Scientist: The target is a DUF4258 domain-containing protein from Pseudomonadota, or possibly one domain of it: MDRGFRKVRRDLINALQSGNYLHAARGSIEVKNLLATGEVSAGQLIEVIGACKGTDHHCSAHHSVPDLAVHVLKKAGWYIKFYFIEPETWFISVHR

The starting design is an 88-residue minibinder: SMLEILRKIASLLRRPGDREALQEAFRIFMEARKENPDIQEIFLEMFKKYAGYSDESIRILRRLLKKNPGTLELEDFEEELEEELESQ

Computed backbone of the complex, before any changes:
Amino acid sequence: MDRGFRKVRRDLINALQSGNYLHAARGSIEVKNLLATGEVSAGQLIEVIGACKGTDHHCSAHHSVPDLAVHVLKKAGWYIKFYFIEPETWFISVHR
Amino acid sequence: SMLEILRKIASLLRRPGDREALQEAFRIFMEARKENPDIQEIFLEMFKKYAGYSDESIRILRRLLKKNPGTLELEDFEEELEEELESQ
């Protein structure tokens, strides 16, 4: 099984390091994406993500694209929600 | 699957200077949208990034998609953009 958390973490870090990411449209504006606003850097986010373990990770189906996995990482007060459509990582939420 | 369709659209949109691929991606999007209208915003972000359109151009496309739920072609969008520029 090579779709586990460690692959997700590696792919997410690679996306942040390479700049291969986009920001998904959000339905509610009360949820913020601090990466998109520049309030948090990719480097800062990589540090948070690197500290995550599998117990910090949750996965569910995208509401409108059922075979698209939506990932959530919760660590040290951070909430990071994202999905993958190659070659891009799509950030939905990045906040504390 | 819808994810495979989105991956196909992304792969076509990433072909630099390939007008046939751009037209095909748009056509595939319009067909997929009939089944799942919620993919529109995913498509628009890909389209903006890879085809190089401004936020204003995407706003115009969003308006056209609202008016033309099943029949819009890339050329219709391009004509609308030209008309908007001429009226400014």

Where is the site?

Colleague: It spans target strands carrying Leu22, Tyr83, Ile85, Glu88 and Trp90, and loops including Ala24 to Gly27, Ser64, Val65, Asp67 and Leu68. All structures and binding effects here are computed predictions, not measurements.

Scientist: Binder Ser1 hydrogen-bonds to target Asp67, Met46 rests on target Ile85 and Trp90, and Tyr50 hydrogen-bonds to target Glu88. Does S1K+M46Y+Y50R weaken the interaction?

Colleague: Yes, it is predicted to. No reliable pose emerges, and no single mutation can be blamed.

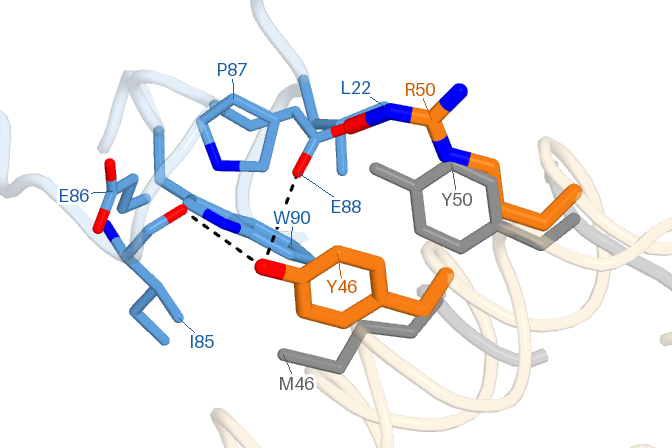
M46Y and Y50R near target Ile85, Glu88 and Trp90, with old side chains gray, new ones orange and target residues blue. Throughout, dashed lines are the polar contacts of just the one model drawn; some don't hold up in repeat predictions, and the text doesn't count them.

Scientist: Binder Lys49, in helix 3, leans on target Leu22. Is K49G good or bad for binding?

Colleague: Bad, as modelled, and the placement becomes uncertain. Glycine removes a packing side chain and may loosen the helix in this sequence.

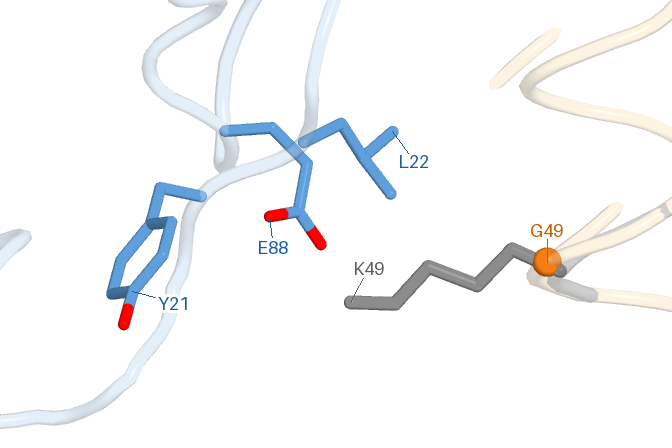
K49G laid onto the earlier pose, near target Leu22 and Glu88.

Scientist: Leu3, in binder helix 1, touches target Asp67 and Leu68. Does L3T weaken or strengthen binding?

Colleague: It weakens predicted binding, leaving no dependable pose. Smaller, more polar threonine probably covers that loop poorly.

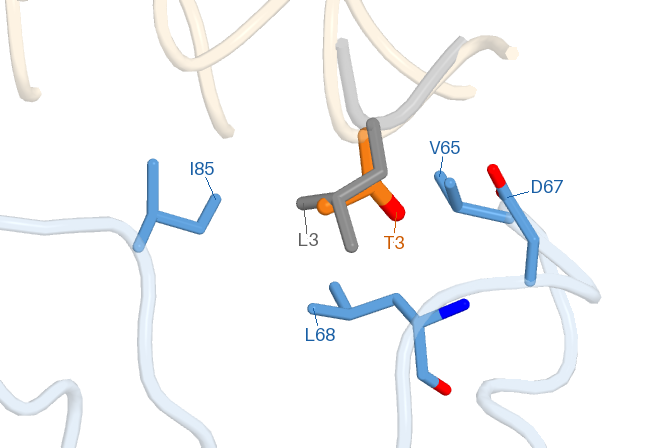
L3T beside target Asp67 and Leu68.

Scientist: Binder Met2 contacts target Val65, and Arg7 grazes target Ile85. Changing those too, which binds more strongly, M2L+L3R+R7K+K49G or the start?

Colleague: The start, by prediction, so it remains the working design. This candidate cannot be placed reliably, and its mutations' effects cannot be separated.

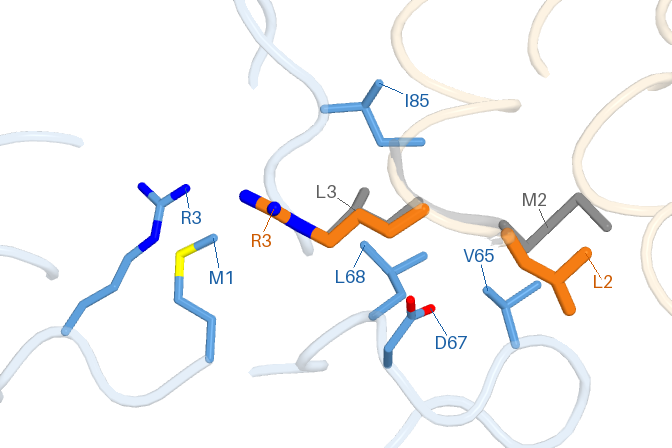
L3R and M2L near target Val65, Asp67 and Leu68.

Scientist: Glu45, in binder helix 3, lies against target Trp90. Does E45H weaken the interaction?

Colleague: Yes, in the model. The histidine ring may fit badly there, though no trustworthy pose shows how.

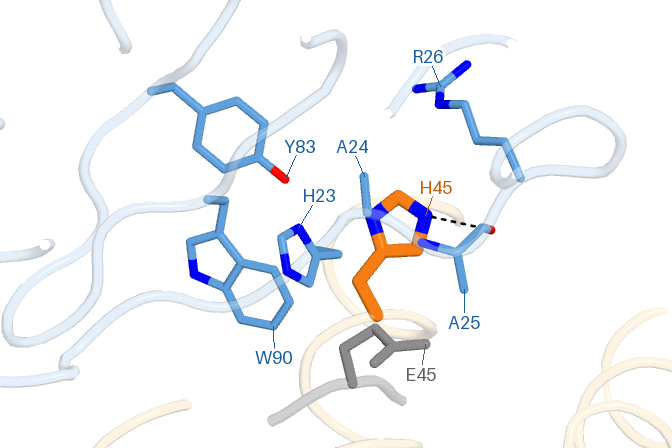
E45H near target Ala25, Tyr83 and Trp90.

Scientist: Back to binder Met46, over target Ile85 and Trp90. Good or bad for binding: M46F?

Colleague: Good, the prediction says, and it enters the working design. Phenylalanine keeps both contacts and adds target Leu22 and Glu88, while binder Leu3 and Ile42 reach target Ile85. A rigid ring probably fills this largely hydrophobic surface better.

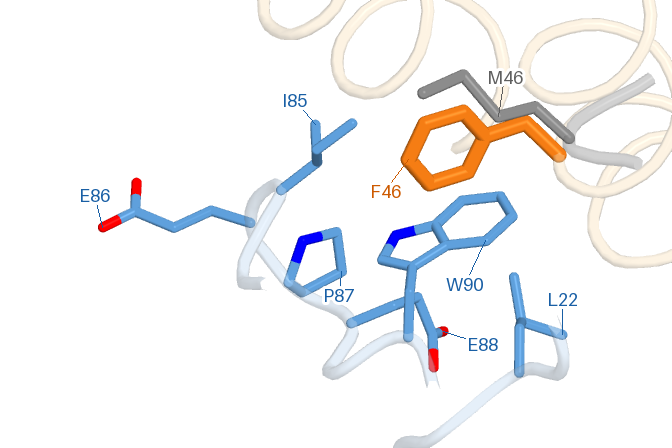
M46F among target Leu22, Ile85, Glu88 and Trp90.

Scientist: Binder Lys49 now touches target Leu22 and forms a salt bridge with Glu88. Does K49G weaken or strengthen binding here?

Colleague: It strengthens computed binding and is kept. Glycine only brushes target Leu22 and Trp90, but the binder shifts. Some packing is lost, while Leu3 gains a backbone hydrogen bond to target Asp67, and binder Arg14 bonds to the target backbone at Ile85 and Glu86. The same mutation hurt earlier, so Phe46 may make this shift worthwhile.

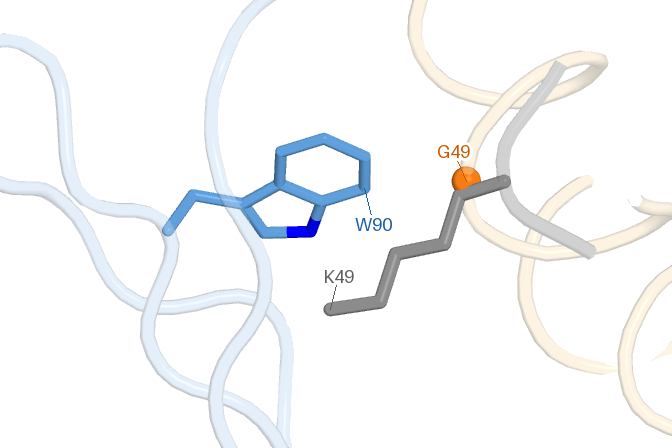
K49G near target Trp90, with the old binder laid onto the new pose.

Scientist: Ile42, in binder helix 3, now sits against target Tyr83. How does I42Q rank against the working design?

Colleague: The working design is predicted to bind far more strongly. The candidate has no convincing pose, perhaps because burying a polar amide is costly.

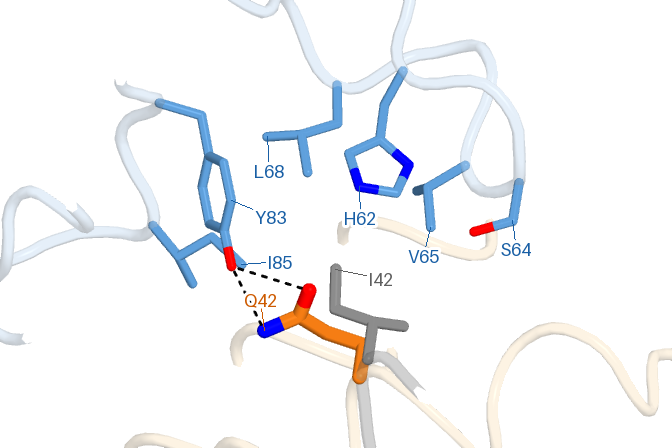
I42Q near target His62, Tyr83 and Ile85.

Scientist: Binder Glu45 now contacts target Ala24 and Ala25. Does E45S weaken the interaction?

Colleague: Yes, as computed. Serine touches target Ala24 and Trp90 and hydrogen-bonds to Ala25's backbone, and binder Arg62 bonds to target Arg26's backbone. But binder Leu3 and Arg14 lose contacts, which may outweigh those gains.

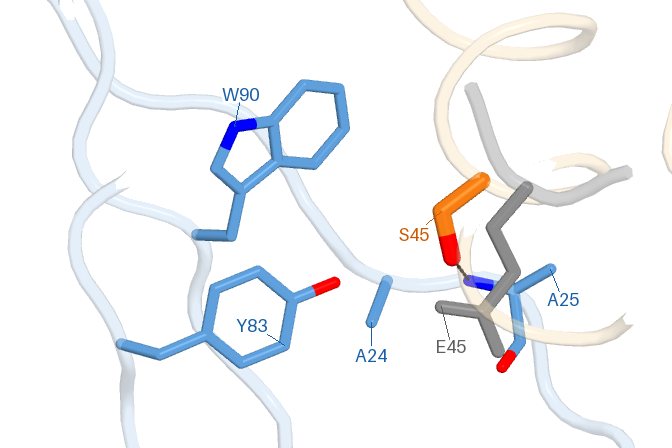
E45S beside target Ala24, Ala25 and Trp90.

Scientist: Lys67, in binder helix 4, has no lasting target contact. Is K67R good or bad?

Colleague: Neither, by prediction, so it is not kept. Arginine preserves the charge and likewise finds no partner.

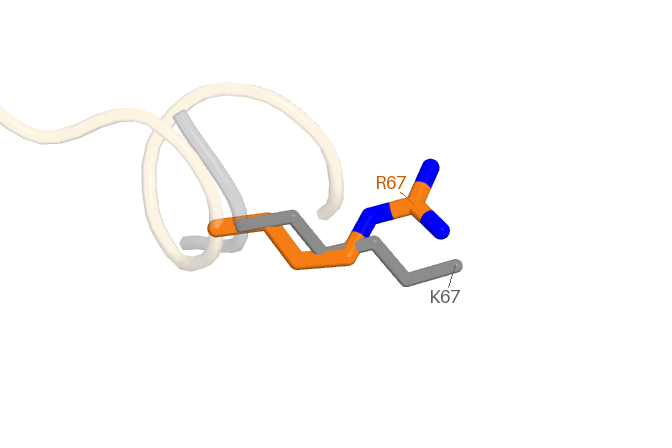
K67R, with no target residue close enough to draw.

Scientist: Leu6, in binder helix 1, rests on target Val65. Does L6I weaken or strengthen binding?

Colleague: It greatly weakens predicted binding. Isoleucine still touches Val65, and binder Glu45 gains a hydrogen bond to target Tyr83, so the contacts don't explain the loss.

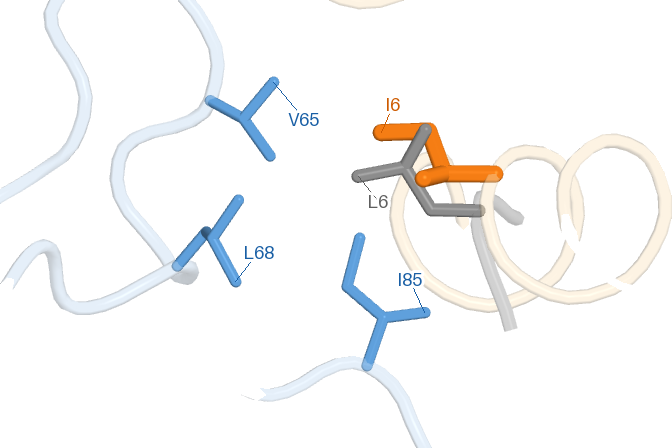
L6I near target Val65, Leu68 and Ile85.

Scientist: Arg14, in the same helix, bonds to the target backbone at Ile85 and Glu86 and pairs with Glu88. Which binds more strongly, R14E or the working design?

Colleague: The working design, by a wide modelled margin. Glutamate merely touches target Pro87, and binder Tyr50 trades its hydrogen bond to target Glu88 for one to Ile85's backbone. Repulsion from the target's glutamates is a likely cause.

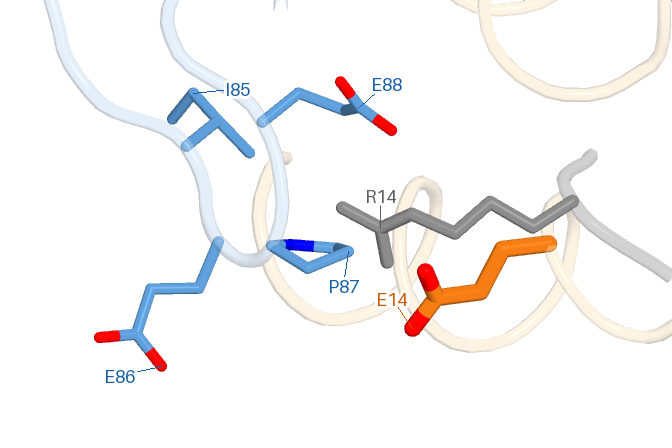
R14E near target Glu86, Pro87 and Glu88.

Scientist: Binder Asp38 touches target Ser64, Glu45 meets target Ala24 and Ala25, and binder Leu22 and Ser57 lack steady contacts. Does L22V+D38G+E45S+S57R weaken the interaction?

Colleague: No, the predicted interaction tightens, and this becomes the working design. Binder Ser45 and Arg62 bond to the target backbone as with E45S alone, while Leu3 and Arg14 lose their backbone bonds. Binder Gly38 skims target Ser64; Val22 and Arg57 engage nothing. Since E45S alone hurt, its companions presumably matter, but the contacts don't show how.

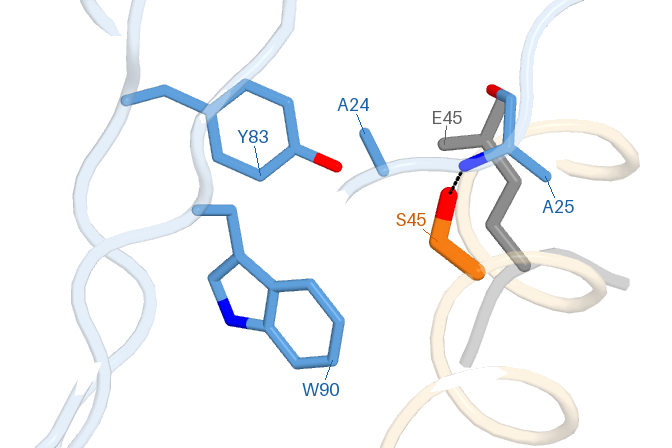
E45S near target Ala24, Ala25, Tyr83 and Trp90.

Scientist: Binder Phe46 covers target Ile85 and Trp90. Good or bad for binding: F46W?

Colleague: Very bad, in the model. Tryptophan keeps both contacts and hydrogen-bonds to target Tyr83, but binder Ser1 loses its bond to target Asp67. The larger ring may disturb how the binder sits.

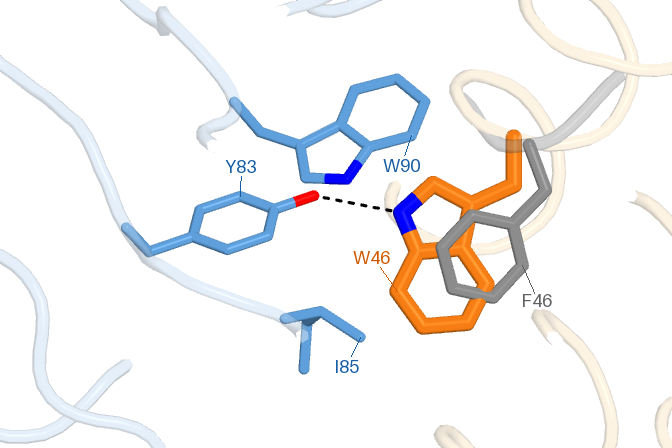
F46W among target Tyr83, Ile85 and Trp90.

Scientist: Lys48, in binder helix 3, touches target Ala25. Does K48R weaken or strengthen binding?

Colleague: Neither; predicted binding is steady, and lysine stays. Arginine keeps that contact and adds a hydrogen bond to target His23's backbone, which may just replace one to water.

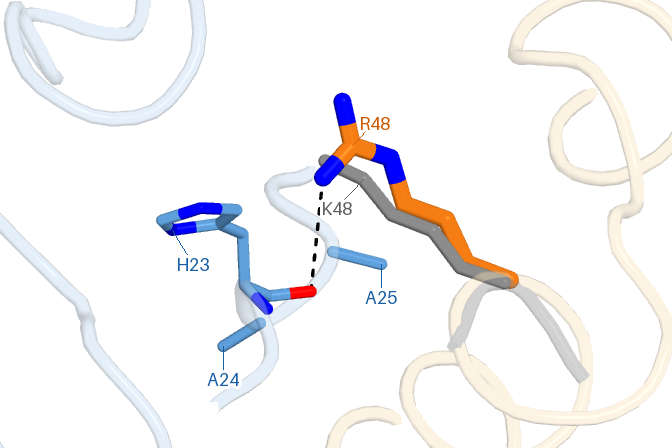
K48R beside target His23 and Ala25.

Scientist: And how does K48M, at that same contact, rank against the working design?

Colleague: The working design is expected to bind more strongly. Methionine makes no stable contact, and binder Arg62 loses its bond to target Arg26, though binder Leu44 reaches target Ala25. This spot may prefer polar side chains.

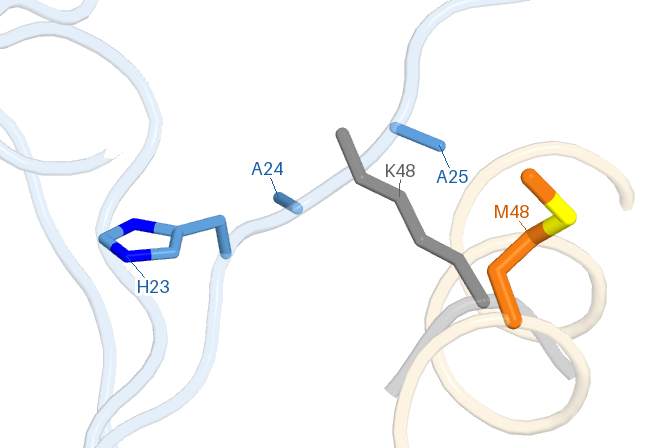
K48M near target His23, Ala24 and Ala25.

Scientist: Binder Arg14 contacts target Pro87 and Glu88, while binder Lys48, Arg62 and, faintly, Glu41 meet the target's Ala25 to Gly27 loop. Does R14N+E41L+K48S+R62H weaken the interaction?

Colleague: No, the computed interaction is essentially unaffected, and the working design stands. On the binder, Asn14 and His62 disengage, Ser48 grazes target His23, and Tyr50 loses its hydrogen bond. Leu41 meeting target Gly27 and Leu3 regaining its backbone bond may compensate.

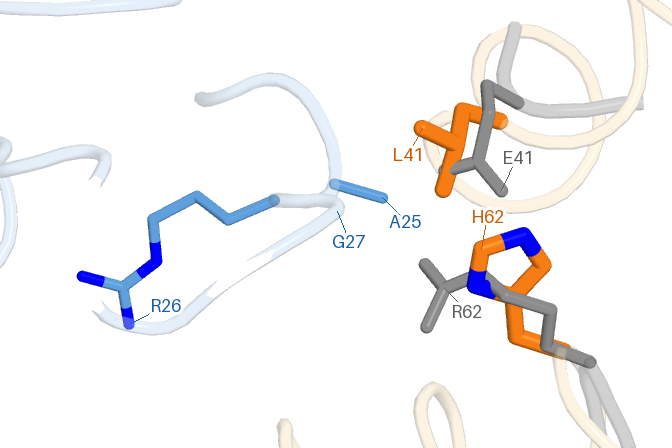
E41L and R62H near target Ala25, Arg26 and Gly27.

Scientist: Binder Pro69, in a loop, and Asp76 and Glu80, in helix 5, have no persistent target contacts. Is P69D+D76E+E80L good or bad?

Colleague: Good for predicted binding, and it is kept. The new residues don't engage the target either, so contacts offer no explanation.

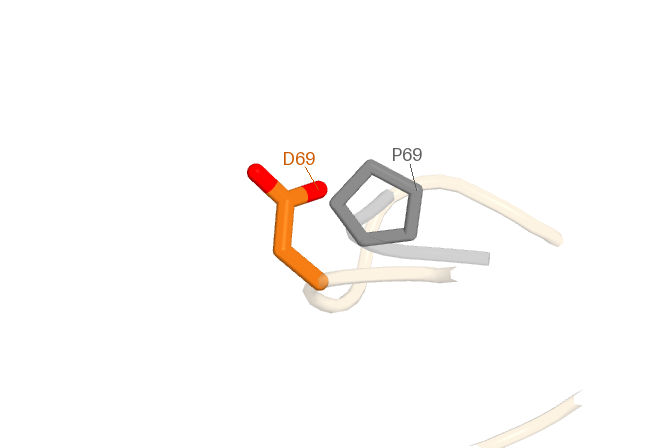
P69D, with no target residue near enough to show.

Scientist: Which design is best overall?

Colleague: That one, predicted to bind far better than the start, with a confidently modelled interface. It carries L22V+D38G+E45S+M46F+K49G+S57R+P69D+D76E+E80L: SMLEILRKIASLLRRPGDREAVQEAFRIFMEARKENPGIQEIFLSFFKGYAGYSDERIRILRRLLKKNDGTLELEEFEELLEEELESQ

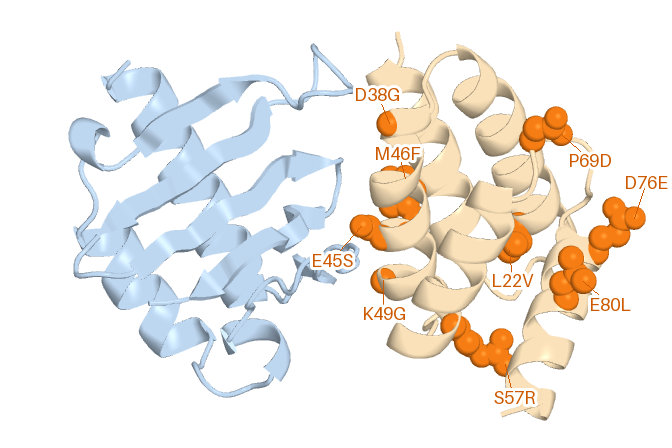
The final complex, target pale blue and binder pale orange, with side chains that differ from the start as orange spheres.

Scientist: What does this target want from a binder?

Colleague: The predictions favor closely fitted hydrophobic side chains: Phe46 on target Ile85 and Trp90, Leu3 on target Leu68, Leu6 on target Val65, and Ile42 by target His62. Polar binder residues surround them: Ser1 at target Asp67, Arg14 and Tyr50 at target Glu88, and Asn36, Ser45 and Arg62 on the target's loop backbones.

Some preferences depend on context: binder Gly49 is favored only after Phe46 arrives, Ser45 only with other mutations, and Arg14 and Arg62 can be replaced in one combination. The predictions argue most against glutamate at binder position 14, glutamine at 42, tryptophan at 46 and isoleucine at 6, and also disfavor threonine at 3, histidine at 45 and methionine at 48.